User: The target is a FIST domain-containing protein from Novosphingobium.

Target sequence, possibly a single domain: MMADTAQGKIIDAFKALFEADSDLSGIGIITDRSPDEAIADEEIPCIVISTEAWGFQNDFSQGQTRHELLINFEYIESSANVGIIGRKAQEVIAYMLAAIGSDPTLGGRLEDFDERDVAPPMDNGKSIGGSSLQGLCTFYTPRRDHFTIVGVGGATF

Starting nanobody, numbered sequentially: QVQLQESGGGLVAAGGSLRLSCAASGNIYDFNNMGWYRQAPGKERELVASITSFGRTAYADSVKGRFTISRDNAKNTVYLAMASLKPEDTAVYYCAASRRWIGFYFRYNPDAMQYWGQGTQVTVSS

Structure prediction before any mutation:
Amino acid sequence: MMADTAQGKIIDAFKALFEADSDLSGIGIITDRSPDEAIADEEIPCIVISTEAWGFQNDFSQGQTRHELLINFEYIESSANVGIIGRKAQEVIAYMLAAIGSDPTLGGRLEDFDERDVAPPMDNGKSIGGSSLQGLCTFYTPRRDHFTIVGVGGATF
Amino acid sequence: QVQLQESGGGLVAAGGSLRLSCAASGNIYDFNNMGWYRQAPGKERELVASITSFGRTAYADSVKGRFTISRDNAKNTVYLAMASLKPEDTAVYYCAASRRWIGFYFRYNPDAMQYWGQGTQVTVSS
């Protein structure tokens, strides 16, 4: 097991949040997949969590770094019927948003989570369909320490 | 109104190289996804390579390691560098773009793209 960076801790916290959610029951949560790697049939249905972009800015006054992490959540389901996938894919987006809404700071790790975009239900022209959610996470680390999250109220993670 | 114009196609011997360009008339920052697709006679249009506005790329297995997609936002242009070309790469190559963000697993479907160029022919002779 590699050491958990602050970014990895945030991704793992989303995984735990979704795995604990009863409305997302039966949907596997995948967090360590290259964008070029295929999803195996036995992994479907799933939500793949990945990082789209990461930026940061040092805060001179606090000895901290403010991070902005753009995260993708991609729901993947097998389909022979696009219409059925469309309704289910919309429901899964709503369930992910509700789960995030139940703990939008991930137990105090995030200053903010800002849902930015939703890709509507679609298929890949072959055997899978689904939908996607993208959101921006804002969080802090100590300056030059990207393994520790400085959370709400001064808690560390 | 978005327009995409491909250039750089042509005839090349097997093992050769080509560089395709796609100039966009719109603000390229508005496109969350851009890519190259190709269609050989009698076949379906297929993804060759894609790139997000943040520079994340994906490639079809058949071109991985030989082709490189890149994006120059200042020039409003996306490129496809093609090396070690094979006769099987012969196709019309299309530039495509979408303003809407498209998840990585769904960009293989050409119907996800909103805008298409006219295509440029690439012919690889043995």

All structures and binding effects here are computed predictions, not experimental measurements.

Compared with the starting design, does the version with T52S and D111N bind the target better?

Model: Yes, predicted binding improves, and it becomes the running best. In the binder's CDR2, Ser52 keeps the hydrogen bond to target Glu52 but gives up threonine's packing against it. CDR3 position 111 has no lasting contact as Asp or Asn. Binder Trp101 and Phe106 newly reach target Val118 and Asn124, respectively, though neither swap can be credited alone.

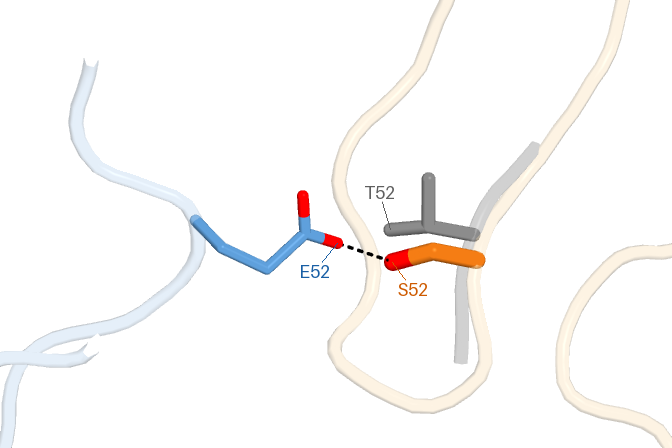
T52S beside target Glu52, with the old side chain gray, the new one orange and target residues blue. Throughout, dashed lines are the polar contacts of just the one model drawn; the discussion ignores those that don't recur across predictions.

User: Is the N32K variant expected to keep, gain or lose binding?

Model: It is likely to gain binding, and Lys32 is carried forward. Asn32 in CDR1 has no stable contact, whereas the longer, positively charged lysine forms a salt bridge with target Asp117. That charge pairing probably explains the gain.

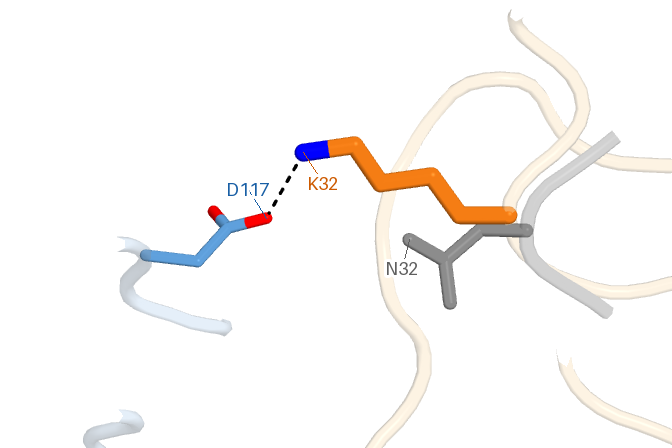
N32K with target Asp117.

User: What happens to binding when the binder carries S52T and Y105R?

Model: It probably deteriorates sharply, so both swaps are dropped. In CDR3, Tyr105 lies against target Ile39, Val48, Glu74 and Ile76. Arginine forms a salt bridge with Glu74 and hydrogen bonds to the backbone of target Ser34 and Glu37, but leaves Val48 and Ile76. Thr52 still bonds to target Glu52, while binder Arg56 loses its salt bridge there. The new polar contacts may be a poor trade for an aromatic ring on a largely hydrophobic patch, although Thr52 could contribute too.

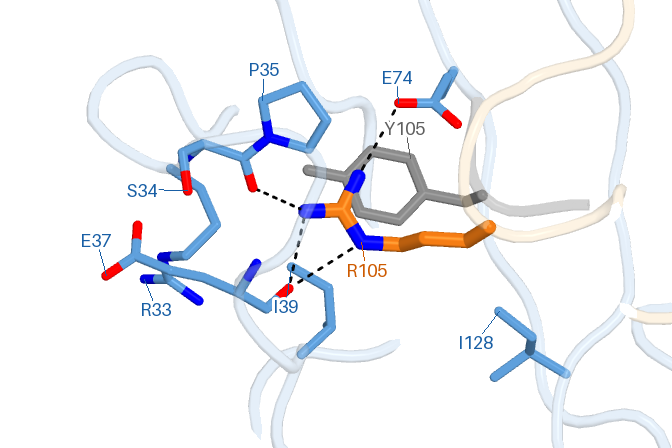
Y105R among target residues including Ser34, Glu37, Ile39 and Glu74.

User: Would the variant with W101S and F104Y hurt the binder's grip?

Model: Yes, predicted binding weakens greatly, and no reliable bound arrangement emerges. In the running best, CDR3's Trp101 covers target Asn72, Asp117 to Ala119 and Ser132 to Gln134. Binder Phe104 rests on target Pro35 and makes a backbone hydrogen bond to Glu74. Serine cannot fill the space of an indole ring, a plausible cause, but the hydroxyl added at 104 is not tested separately.

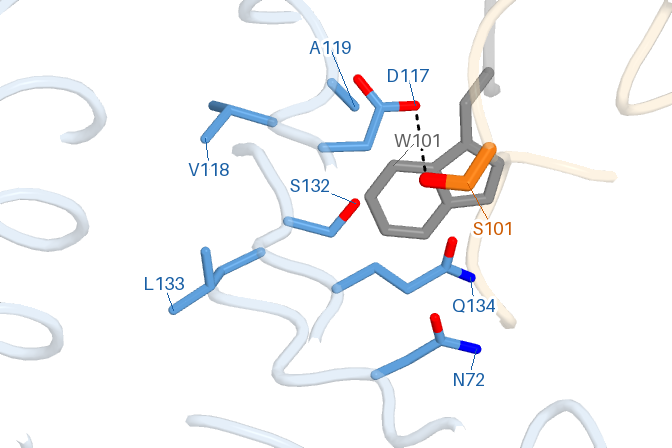
W101S with target Asn72, Asp117 to Ala119 and Ser132 to Gln134.

User: Where does the variant with K32N and F54V land relative to the running best?

Model: Below it in predicted binding. Asn32 gives up the salt bridge to target Asp117. In CDR2, the smaller Val54 still touches target Glu52 and Ala53 but loses phenylalanine's reach to Leu70. A new salt bridge from binder Arg107 to target Glu52 does not make up the difference. Undoing the helpful lysine could explain the decline, so valine's own cost is uncertain.

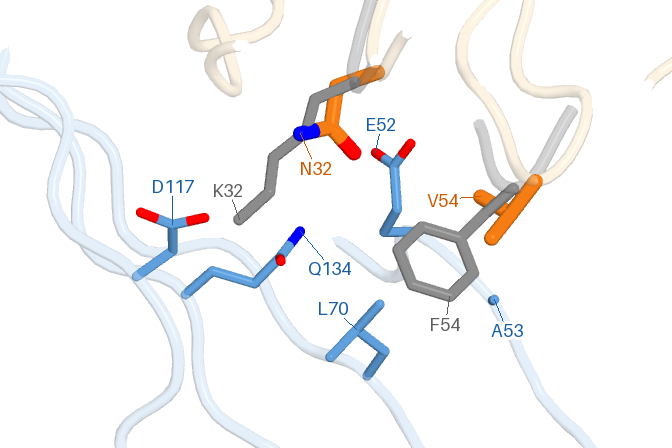
F54V and K32N with target Glu52, Ala53, Leu70, Asp117 and Gln134.

User: Compared with the running best, does the R99L version bind better?

Model: No, predicted binding is on a par, and Arg99 stays. Neither side chain at this CDR3 position consistently touches the target, which may be why replacing a charge with a hydrophobic group matters little.

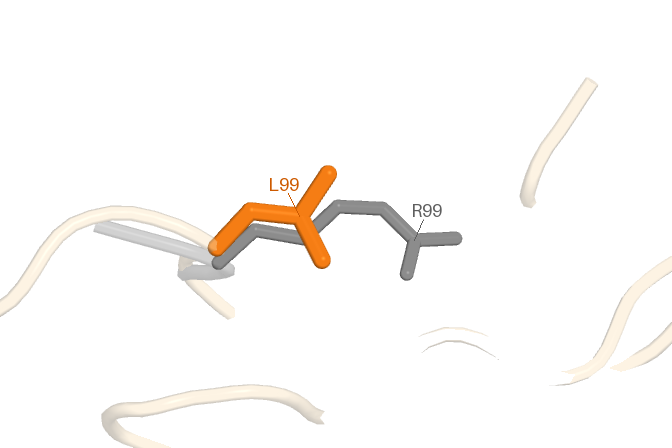
R99L, with no target residue close enough to draw.

User: Should the variant with K32N and Y108V keep, gain or lose binding?

Model: It is likely to lose a great deal. Asn32 only grazes target Asp117, and binder Trp101 loses contact with target Val118. In CDR3, Val108 sits against target Asn124, which Tyr108 merely brushes. The drop exceeds the plain effect of changing position 32 alone, suggesting that Y108V adds a cost, though its contacts do not show why.

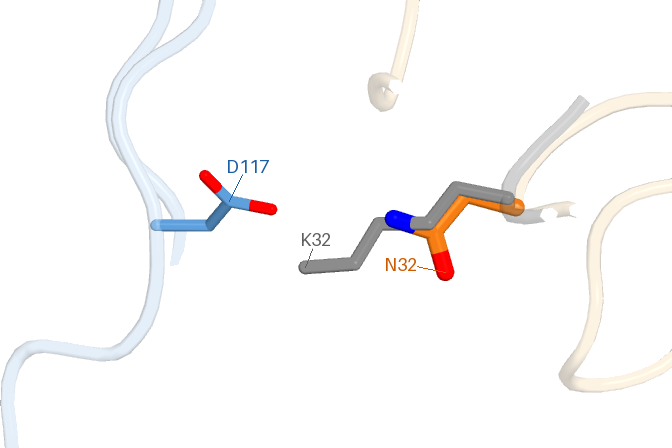
K32N beside target Asp117.

User: What happens to binding with Y105F and F106G?

Model: It probably deteriorates severely, and the binder shifts on the target. CDR3's Phe106 normally lies across target Met122 to Asn124 and Ile128 to Gly130, but glycine hardly reaches even Met122. Phe105 moves onto much of that vacated surface, keeping target Ile76 while leaving Ile39, Val48 and Glu74. Binder Lys64 loses its salt bridge to target Asp36, and binder Asn109 its hydrogen bonds to target Asp123. One ring apparently cannot serve both patches.

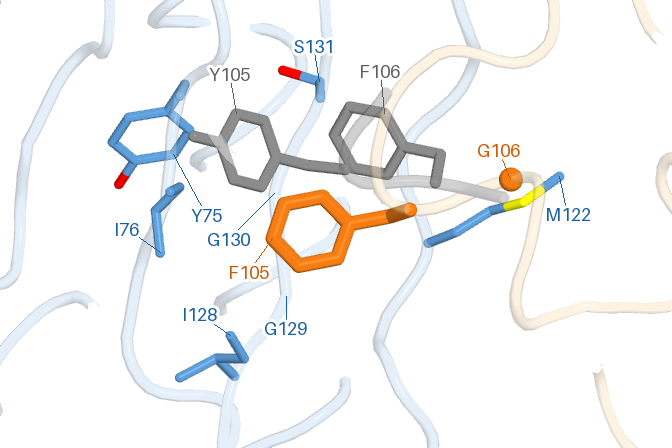
Y105F and F106G near target Ile76, Met122 and Ile128 to Ser131, with the old binder laid onto the new pose.

User: Would R107V together with M113Y hurt the grip?

Model: No, the pair is predicted to improve it, and this variant becomes the running best. Neither CDR3 position holds a persistent target contact before or after, so contacts do not explain the gain. An effect on loop shape is possible, and either swap could be responsible.

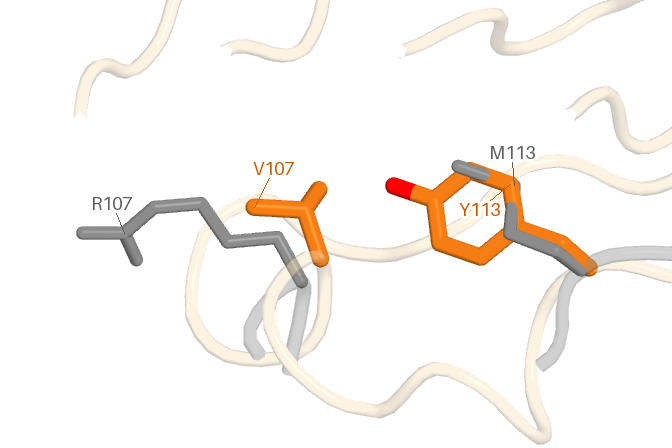
R107V and M113Y, with no target residue near enough to show.

User: Where does the F106R variant land against the running best?

Model: Far below it, with no trustworthy binding pose predicted. Phe106 spreads its flat ring over target Met122 to Asn124 and Ile128 to Gly130, where glycines leave backbone exposed. A flexible, charged arginine probably cannot reproduce that fit, even with target Asp123 nearby.

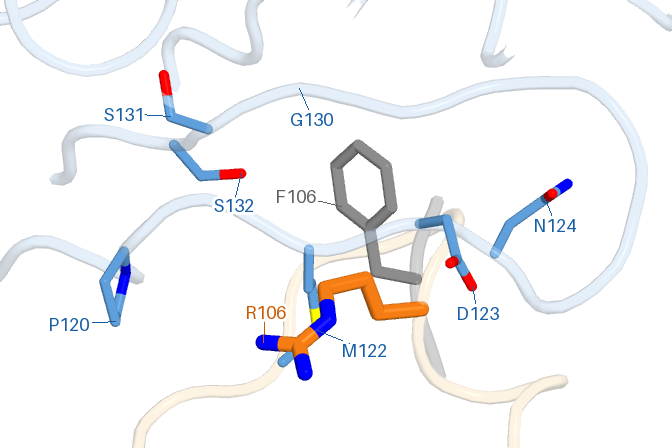
F106R laid onto the earlier design's pose, near target Pro120, Met122 to Asn124 and Gly130 to Ser132.

User: Does the version with S52K and F104K improve on the running best?

Model: No, predicted binding declines steeply, and the binder has no dependable placement. Ser52 normally bonds to target Glu52, while Phe104 meets target Pro35 and, through its backbone, Glu74. Those acidic neighbors are not enough to make the lysines work. Crowding at 52 or losing the ring against proline could each be to blame.

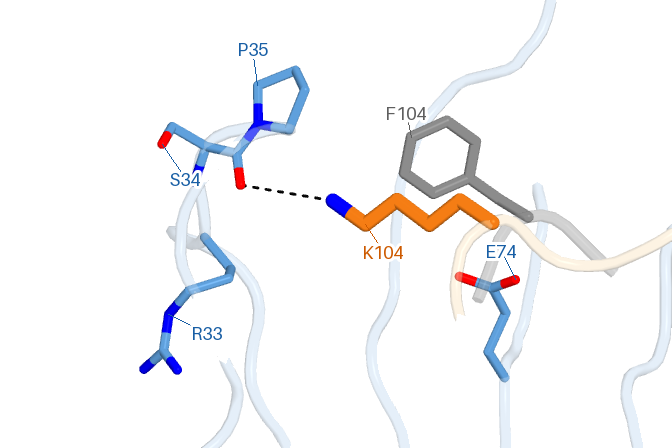
F104K with target Arg33, Ser34, Pro35 and Glu74.

User: Is the variant with F54Y and N109S expected to keep, gain or lose binding?

Model: It is likely to keep it, and the running best is unchanged. Tyr54 covers target Glu52, Ala53 and Leu70 just as phenylalanine does. In CDR3, Ser109 retains the hydrogen bond to target Asp123's backbone and the contact with Asn124, but loses asparagine's bond to the Asp123 side chain and its contact with Gly125. Binder Tyr105 gains a backbone bond to target Glu74. The pair seems to preserve what matters, though opposing effects could cancel.

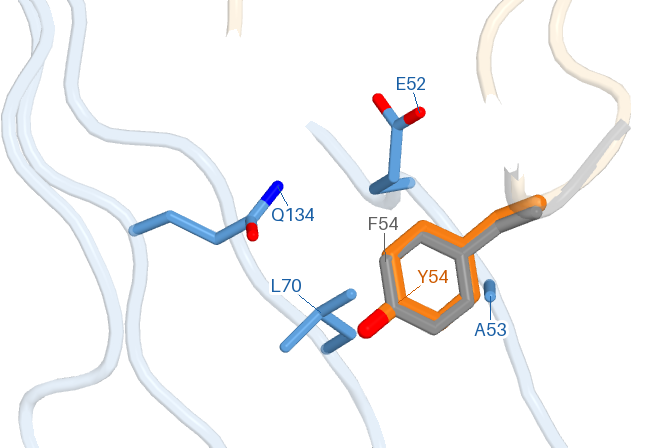
F54Y with target Glu52, Ala53, Leu70 and Gln134.

User: What happens to binding when the binder carries F106I?

Model: It probably deteriorates markedly. Isoleucine keeps target Met122 and Asp123 but loses Asn124 and the Ile128 to Gly130 stretch. Hydrophobicity alone appears insufficient, as the short, branched side chain lacks the ring's reach and flat face.

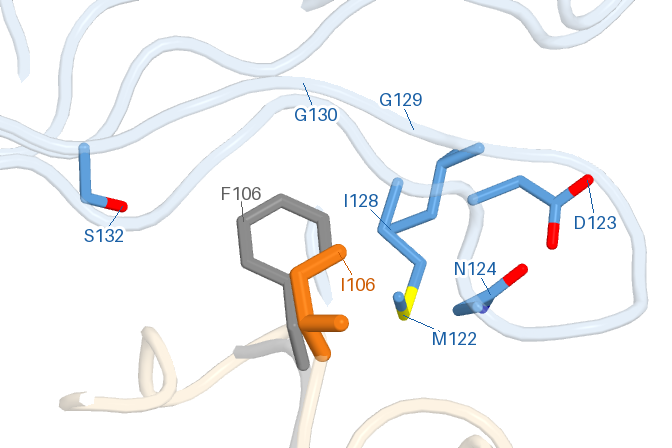
F106I with target Met122 to Asn124, Ile128 to Gly130 and Ser132.

User: Would the R56S variant hurt the grip?

Model: No, predicted binding should hold steady, though Arg56 is retained. This CDR2 arginine hydrogen bonds to target Ser50 and lies against Glu52, forming a salt bridge with it. Serine replaces all that with a hydrogen bond to Glu52, suggesting that the positive charge is dispensable here.

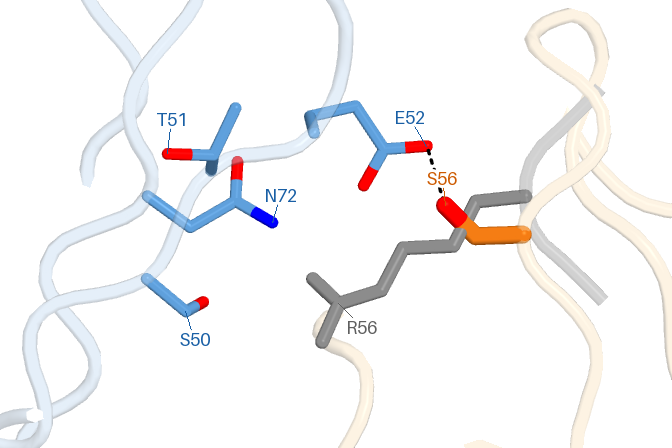
R56S with target Ser50, Thr51, Glu52 and Asn72.

User: Where does the variant with R56L and Y105N land?

Model: Far below the running best, and the prediction yields no convincing complex. Leucine's side chain cannot hydrogen bond to target Glu52 as arginine and serine do. Asparagine is small and polar, probably a poor replacement for Tyr105 against target Ile39, Val48 and Ile76. Tolerance of serine at 56 points toward Asn105 as the cause, but does not clear leucine.

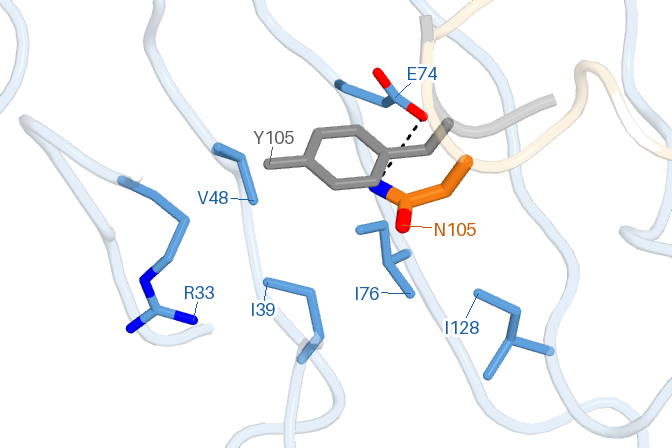
Y105N, from the variant with R56L, near target Ile39, Val48, Glu74 and Ile76.

User: Compared with the running best, does the version with S52R and Y105N bind better?

Model: No, predicted binding declines heavily, again without a credible pose. Bulky arginine may not fit where Ser52 bonds to target Glu52, and Asn105 again removes the ring from the hydrophobic patch. The shared swap strengthens the suspicion about position 105, although it is never changed alone.

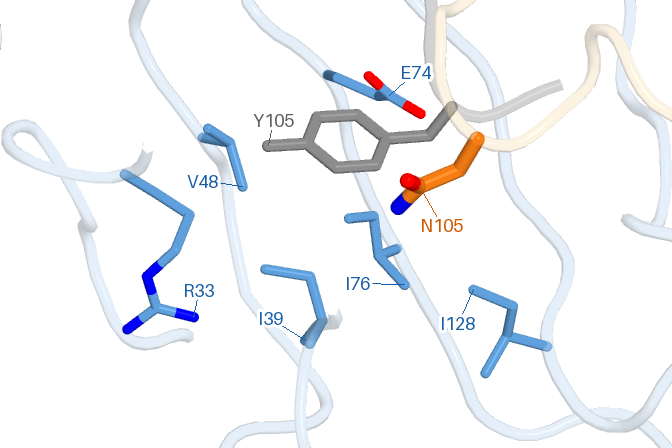
Y105N, from the variant with S52R, near target Ile39, Val48, Glu74 and Ile76.

User: Is the F106L variant expected to keep, gain or lose binding?

Model: It is likely to lose a lot, with no well-defined bound position. Leucine is hydrophobic but lacks the flat ring that spans target Met122 to Asn124 and Ile128 to Gly130. Together with the arginine and isoleucine results, this suggests that the surface selects for aromatic shape.

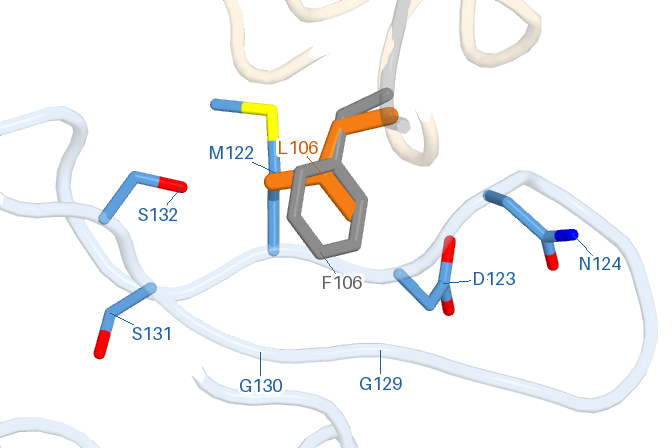
F106L with target Met122 to Asn124 and Gly129 to Ser132.

User: Which design is best overall, and what does this target want from a binder?

Model: The best carries N32K, T52S, R107V, D111N and M113Y. It is predicted to bind far better than the start, with moderate confidence in the modelled interface.

Final sequence: QVQLQESGGGLVAAGGSLRLSCAASGNIYDFKNMGWYRQAPGKERELVASISSFGRTAYADSVKGRFTISRDNAKNTVYLAMASLKPEDTAVYYCAASRRWIGFYFVYNPNAYQYWGQGTQVTVSS

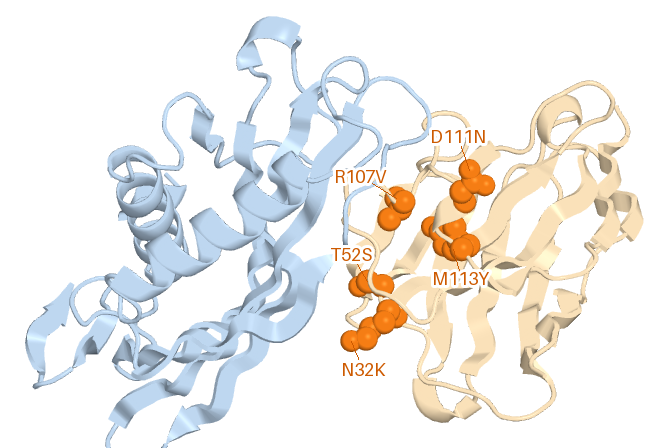
The final complex, with the target pale blue, the binder pale orange and side chains that differ from the start as orange spheres.

The predictions favor an aromatic CDR3 core. The clearest case is binder Phe106, over target Met122 to Asn124 and Ile128 to Gly130. Paired swaps also support Trp101 against target Asp117 to Ala119 and Ser132 to Gln134, Tyr105 against target Ile39, Val48 and Ile76, and, less clearly, Phe104 against target Pro35.

Around that core, they favor binder Lys32 opposite target Asp117 and a small hydrogen-bonding residue at binder position 52. Position 56 accepts Arg or Ser, while Tyr54 and Ser109 are tolerated together. The binder's framework Lys64 pairs with target Asp36, but is never varied. Val107, Asn111 and Tyr113 come from favorable pairs without directly holding the target.

The predictions argue against aliphatic or charged replacements for Phe106, against shrinking the other core rings, and against trading those rings for positive charges simply because an acidic target residue lies nearby.